# Design review: a nanobody against regulatory protein AsnC

The nanobody covered a surface of Haemophilus influenzae AsnC where a helix lay beside a strand, joined by a short loop. The helix offered a mix of hydrophobic and polar side chains, and the strand offered backbone groups and threonine hydroxyls for hydrogen bonding. All structures and outcomes here were computed, not measured in a laboratory.

Target sequence: MHNIDSLDQKILRVLTKDARTPYAEMAKNFGVSPGTIHVRVEKMRQSGIIKGTKVIIDERKLGYDVCCFIGIILKSAKDYEKVIKKLESFDEVVEAYYTTGNYSIFLKVMTHTIAELHSVLATKIQLIDEIQSTETLISMQNPILRDIKP

Starting nanobody: QVQLQESGGGLVQPGGSLRLSCAASGFTKNYLLLSWVRQAPGEGREWVSAIYVESGTLYYADSVKGRFTIARDNVKNTLYLLMDSLKSDDTAVYYCARFEYDPDSGKERMIWGQGTQVTVSS

Predicted starting complex, target first:
Amino acid sequence: MHNIDSLDQKILRVLTKDARTPYAEMAKNFGVSPGTIHVRVEKMRQSGIIKGTKVIIDERKLGYDVCCFIGIILKSAKDYEKVIKKLESFDEVVEAYYTTGNYSIFLKVMTHTIAELHSVLATKIQLIDEIQSTETLISMQNPILRDIKP
Amino acid sequence: QVQLQESGGGLVQPGGSLRLSCAASGFTKNYLLLSWVRQAPGEGREWVSAIYVESGTLYYADSVKGRFTIARDNVKNTLYLLMDSLKSDDTAVYYCARFEYDPDSGKERMIWGQGTQVTVSS
Repeated sequence: MHNIDSLDQKILRVLTKDARTPYAEMAKNFGVSPGTIHVRVEKMRQSGIIKGTKVIIDERKLGYDVCCFIGIILKSAKDYEKVIKKLESFDEVVEAYYTTGNYSIFLKVMTHTIAELHSVLATKIQLIDEIQSTETLISMQNPILRDIKP
Repeated sequence: QVQLQESGGGLVQPGGSLRLSCAASGFTKNYLLLSWVRQAPGEGREWVSAIYVESGTLYYADSVKGRFTIARDNVKNTLYLLMDSLKSDDTAVYYCARFEYDPDSGKERMIWGQGTQVTVSS
């Protein structure tokens, strides 16, 4: 198991806020060489602590005005993998979780409009025979969205 | 309780036409979409067409665009599917369905009819 130290934590805290932060800037602020930063980042990549980088977008500016969470009750728990594979084919489904509690599957879904959401439910999700019912919670606000603090 | 009854299916030659009807009985409210869905032998359910009730917007699957027309009669509480230029792979049991929303629980569900058989063969 790879252990990280306080320098590694400082590096991660900077990179999770801005992955393009120059190594020279971090080296100056942390009192080490840029080569030291490079070695530590590469070690964390090789160990799998750093999985990669990607662009973060504002979906509302792309016209995705509806964000919701959909709880799915399956007819039988044994159908989980079959249902997940079908759900994976729908572009509107952006997250899916296998959960404890009243639902078997908990989704995050994004659409442009409420009418589109109803269409996704009626023409895609609820056509999956193994689904008994769904319950939809429209997201009104998303005031806290952040990464875990390394 | 709402009950849906399809009719108008039958045996038809390729290139032929059929009109399916779906009559609703019982108390009807809180419908958001009215749909036709079909299921061929040994296959899963395939969505065919829908009307979004509030706007009247019509939706068609790519496999039926230009050949099928969905319509409704609010006075008779009846949903229709006019099928033209029928092909052998249109052979299926056709179901009408309503997407129901329960405002008290927030739950959604599909209400299905019993189905009507359409067979397209030479």

Numbering ran sequentially along each chain, without an antibody scheme. In the starting design, which was the first lead, binder Leu32 and Leu33 (CDR1), Tyr52 (CDR2), and Phe99 and Met110 (CDR3) lined the target helix from Ala115 to Gln126. Binder Glu108 (CDR3) hydrogen-bonded to the strand at Thr134 and Thr136, while the framework met target Thr123, Leu127 and Asp129.

## Mutant 1

According to the prediction, the mutant carrying L33G, Y52L, S105H and R109A bound worse than the current lead. Binder Leu33 had rested on target His118, Ser119 and Ala122, and binder Tyr52 had hydrogen-bonded to that histidine; the two CDR3 residues were peripheral. Lost helix contacts were a plausible cause, but the mutant could not be placed reliably.

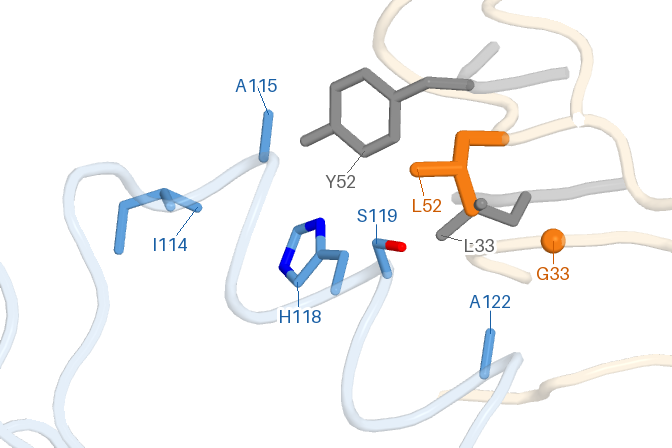
Y52L and L33G, with old side chains in gray, new ones in orange, and target residues including Ala115, His118 and Ala122 in blue. The close-ups each come from a single predicted structure, whose polar contacts are dashed; a bond that most other predictions lack is treated as absent in the text.

## Mutant 2

Introducing F99Y, G106L, K107R and E108Q into CDR3 gave looser predicted binding. Tyrosine added a hydroxyl where binder Phe99 had met target His118, Leu121 and Ala122, and glutamine removed the charge facing the strand's threonines. Either might have hurt, although the new contacts were too uncertain to read.

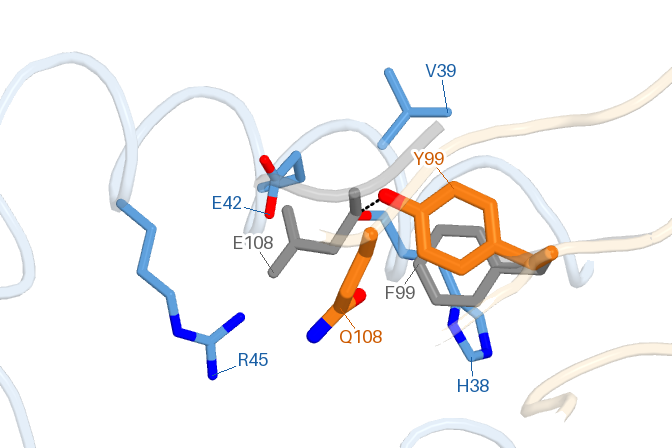
E108Q and F99Y near target His38, Val39, Glu42 and Arg45, with the old binder laid onto the new pose.

## Mutant 3

Compared with the current lead, the binder carrying Y52W and F99N showed a loss of predicted affinity. Both positions had faced the helix. No dependable pose emerged, so crowding by tryptophan and a poor match between asparagine and hydrophobic target Leu121 remained conjectures.

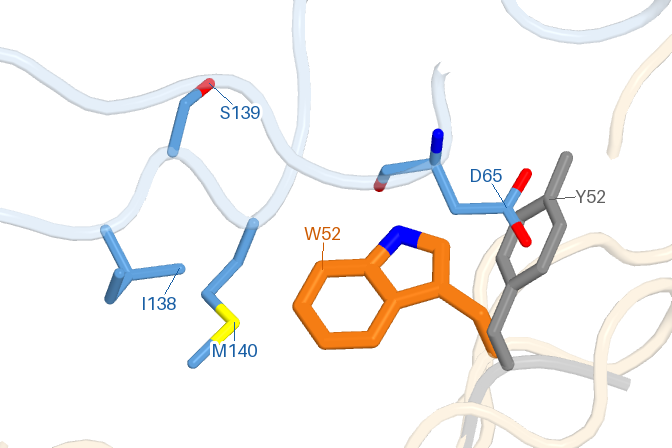
Y52W near target Asp65, Ile138, Ser139 and Met140, with the old binder laid onto the new pose.

## Mutant 4

It seemed that L33N, G106M, K107Y and E108Q left modelled affinity lower. They made a hydrophobic helix contact polar, changed two residues at the strand's margin and neutralized binder Glu108. The complex was too poorly defined to show which mattered.

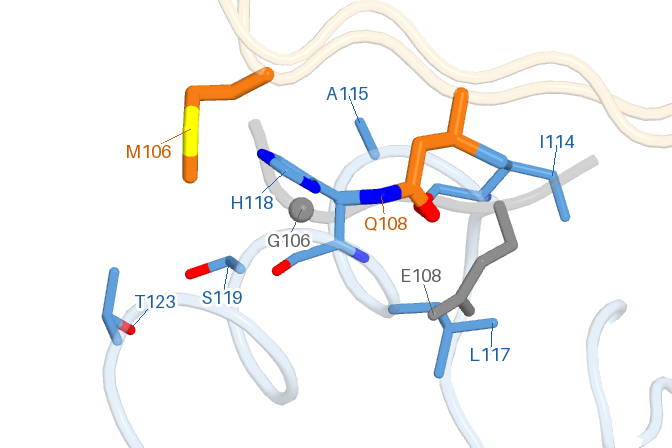
E108Q and G106M near target Ala115, His118, Ser119 and Thr123, with the old binder laid onto the new pose.

## Mutant 5

For this binder, F99T, K107R and M110A were predicted to hinder binding. Binder Phe99 and Met110 had together covered target His118, Leu121, Ala122 and Gln126. Shortening both probably removed too much packing, though there was no trustworthy pose to confirm it.

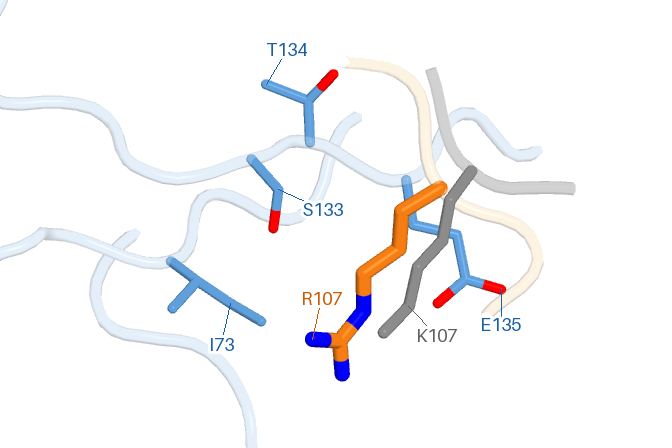
K107R beside target Ile73, Ser133, Thr134 and Glu135.

## Mutant 6

For F99L with K107R, the computed verdict was improved binding. Binder Leu99 kept the phenylalanine's contacts with target Leu121 and Ala122 and exchanged His118 for Gln126. Where lysine had only grazed the strand, binder Arg107 lay against target Ile73, Ser133 and Thr134, perhaps helped by its broad, flat guanidinium group. Binder Glu108 also reached target Leu121. Neither substitution could be credited alone, and both were carried into the new lead.

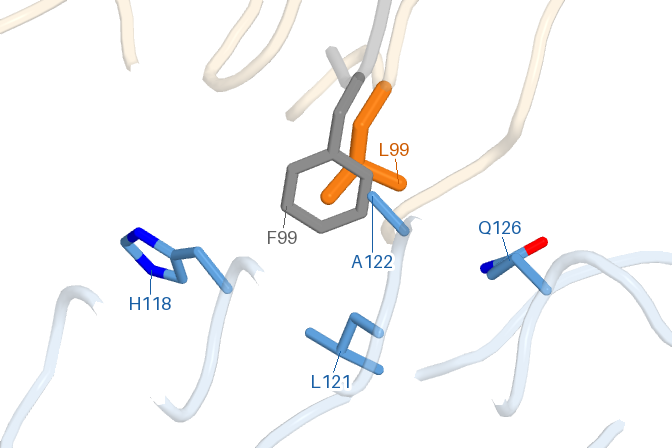
F99L beside target His118, Leu121, Ala122 and Gln126.

## Mutant 7

The prediction had the Y59W, G106N and R109L mutant binding far better than the current lead, which it replaced. In CDR2, binder Trp59 spread its larger ring over target Ala115 and Ser119, where tyrosine had hardly reached. Binder Asn106 supplied an amide that glycine lacked and hydrogen-bonded to target Glu135, while binder Leu109 stayed marginal. Elsewhere, framework Arg45 gained packing against target Leu127 and Asp129, and binder Leu33 and Leu99 lost target His118 and Gln126, respectively.

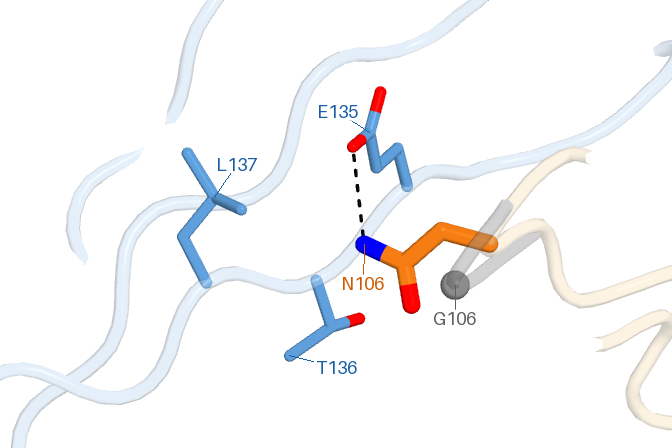
G106N beside target Glu135, Thr136 and Leu137.

## Mutant 8

Introducing the reversions W59Y and N106G gave much looser predicted binding. The tryptophan's helix packing and the bond to target Glu135 disappeared, as did some framework contact with target Leu127. A new backbone hydrogen bond from binder Gly106 to target Thr136 apparently did not compensate. Since binder Leu109 remained, it seemed unlikely to have produced the previous gain alone.

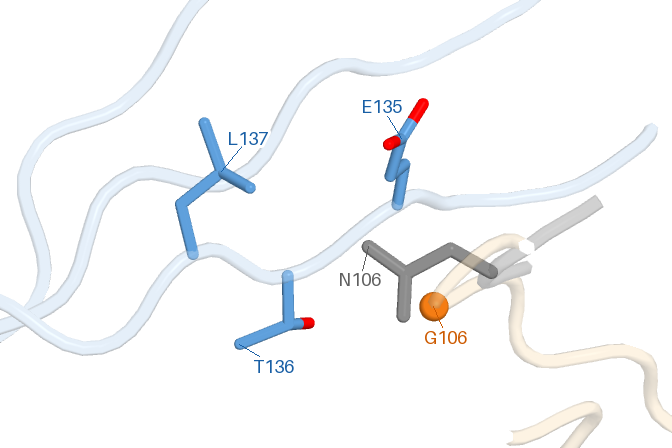
N106G beside target Glu135, Thr136 and Leu137.

## Mutant 9

Against the current lead, the binder carrying L33A, Y52D, W59Y and E100R showed a large loss of predicted affinity. Three helix-facing side chains shrank, and the charge reversed at CDR3 position 100, which had made no consistent target contact. With the mutant's placement uncertain, contacts could not explain the loss.

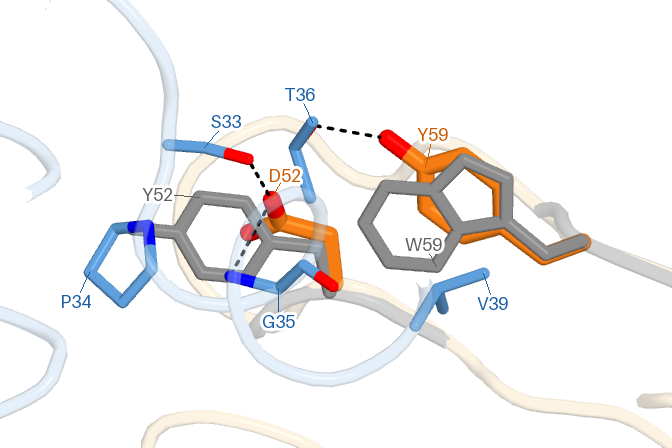
Y52D and W59Y near target Ser33, Pro34, Thr36 and Val39, with the old binder laid onto the new pose.

## Mutant 10

L33A, Y52D, W59Y and L109Y appeared to leave computed affinity higher, and this mutant became the current lead. Binder Asp52 kept the hydrogen bond to target His118 with a much shorter side chain. Binder Tyr59 now bonded to the backbone of target Ala115 and leaned on Ser119, while binder Ala33 only brushed the helix. Binder Tyr109 settled against target Ser133, which leucine had scarcely reached.

Mutant 9 shared three of these substitutions, so the contrast lay in avoiding Arg100, gaining Tyr109, or both.

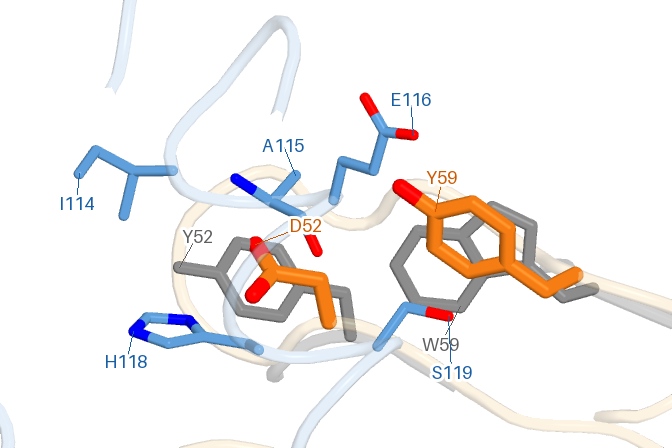
Y52D and W59Y beside target Ala115, Glu116, His118 and Ser119.

## Mutant 11

In this binder, D52S with N106G was predicted to be roughly neutral, and the lead stayed. The hydrogen bonds to target His118 and Glu135 were lost, suggesting that neither was essential here. Binder Ser52 bonded to the backbone of target Ala115 as binder Tyr59 let go of it, which may have offered some compensation.

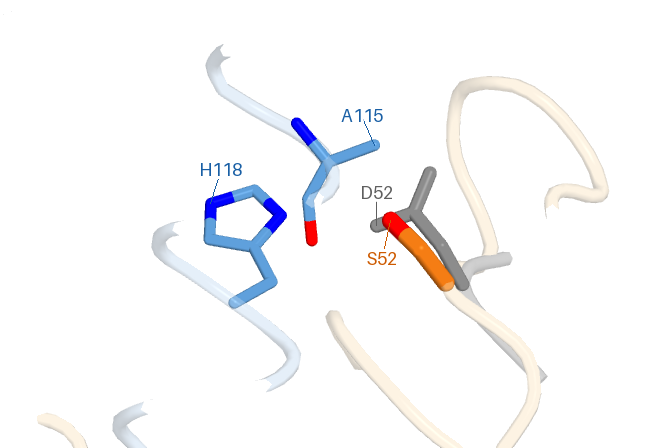
D52S beside target Ala115 and His118.

## Mutant 12

For Y31I, S105T, N106G and Y109R, the computed verdict was greatly weakened binding. The nanobody adopted a different pose, losing the contacts of binder positions 106 and 109 with target Glu135 and Ser133. Binder Tyr31 in CDR1 and Ser105 in CDR3 had made little or no contact, so any effect of replacing them was probably indirect.

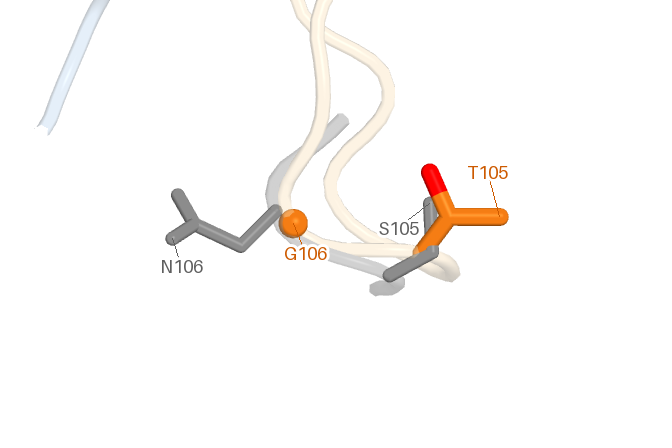
N106G and S105T, with the old binder laid onto the new pose and no target residue near enough to draw.

## Mutant 13

According to the prediction, the D52R, N106G and Y109R mutant bound far worse than the current lead. Binder Arg52 touched target Ala115 but made no bond to His118, and binder Tyr59 lost its hold on the helix. The strand gained a backbone bond at target Thr136 and a salt bridge from binder Arg107 to target Glu135. Because mutant 11 had tolerated N106G, the two new arginines were the likelier cause.

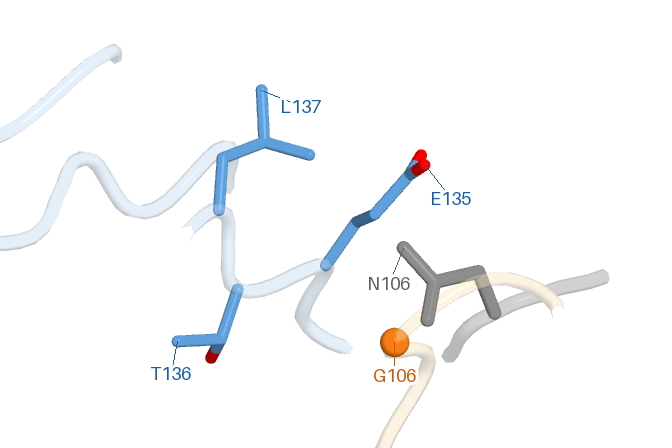
N106G beside target Glu135, Thr136 and Leu137.

## Mutant 14

Introducing D52F, E108N and Y109T gave much looser modelled binding. Binder Phe52 lay over target His118, Ser119 and Ala122, possibly displacing binder Leu32 and Tyr59, which both lost helix contacts. The shorter binder Asn108 still bonded to the strand's threonines but missed target Leu121 and the Thr136 backbone. Binder Thr109 only skimmed target Ser133.

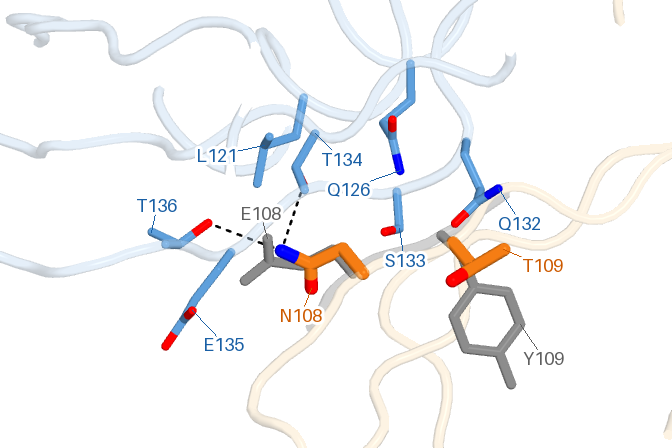
E108N and Y109T beside target Leu121, Gln126, Ser133, Thr134 and Thr136.

## Mutant 15

Compared with the current lead, the binder carrying D52A, L58K, N106G and Y109R showed a loss of predicted affinity. Hydrogen bonds to target His118, Glu135 and the Ala115 backbone disappeared, and binder Ala52 had no hydroxyl to stand in as serine had. Binder Lys58 in CDR2 made no lasting contact. Binder Arg109 still met target Ser133, so contacts did not reveal what it might have cost.

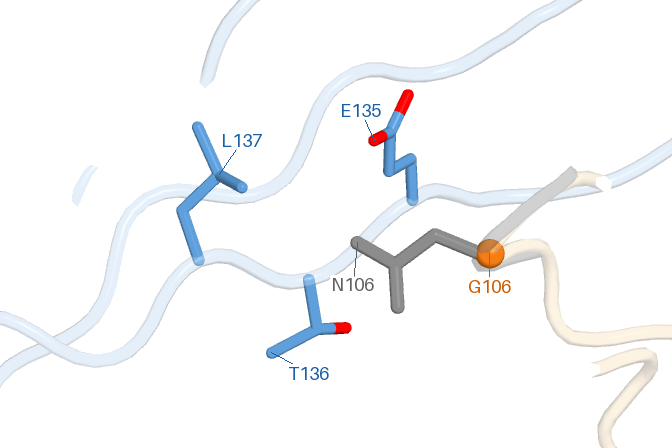
N106G beside target Glu135, Thr136 and Leu137.

## What the predictions favored

Mutant 10 was the best design overall and was predicted to bind far better than the start. It carried L33A, Y52D, F99L, G106N, K107R and R109Y.

Final nanobody: QVQLQESGGGLVQPGGSLRLSCAASGFTKNYLALSWVRQAPGEGREWVSAIDVESGTLYYADSVKGRFTIARDNVKNTLYLLMDSLKSDDTAVYYCARLEYDPDSNREYMIWGQGTQVTVSS

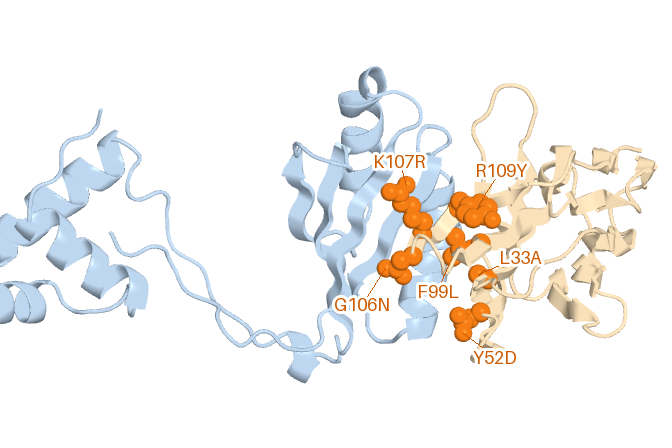
The whole final complex, with the target in pale blue, the binder in pale orange and side chains that differ from the start as orange spheres.

Along the helix, the predictions favored hydrophobic packing: binder Leu32 on target His118, and binder Leu99 and Met110 around target Leu121, Ala122 and Gln126. Near target Ala115 and Ser119, they favored a small hydrogen-bonding residue at binder position 52, aspartate or serine, beside Tyr59. Tyr52 with Trp59 had served an earlier lead. Framework Val37, Arg45, Trp47 and Trp112 covered target Thr123, Leu127 and Asp129, but were never varied.

Along the strand, they favored binder Glu108 for its hydrogen bonds to target Thr134 and Thr136, flanked by the broad side chains of binder Arg107 and Tyr109. Binder Asn106 added a bond to target Glu135 but was dispensable in one setting.

The predictions disfavored mutants with polar residues at binder position 99, amides at 108 or arginine at 100. Once Asp52 and Tyr109 were present, they also disfavored arginine, phenylalanine or alanine at 52, and arginine or threonine at 109. Each of these came with other substitutions, so the warnings applied most firmly to the combinations tried.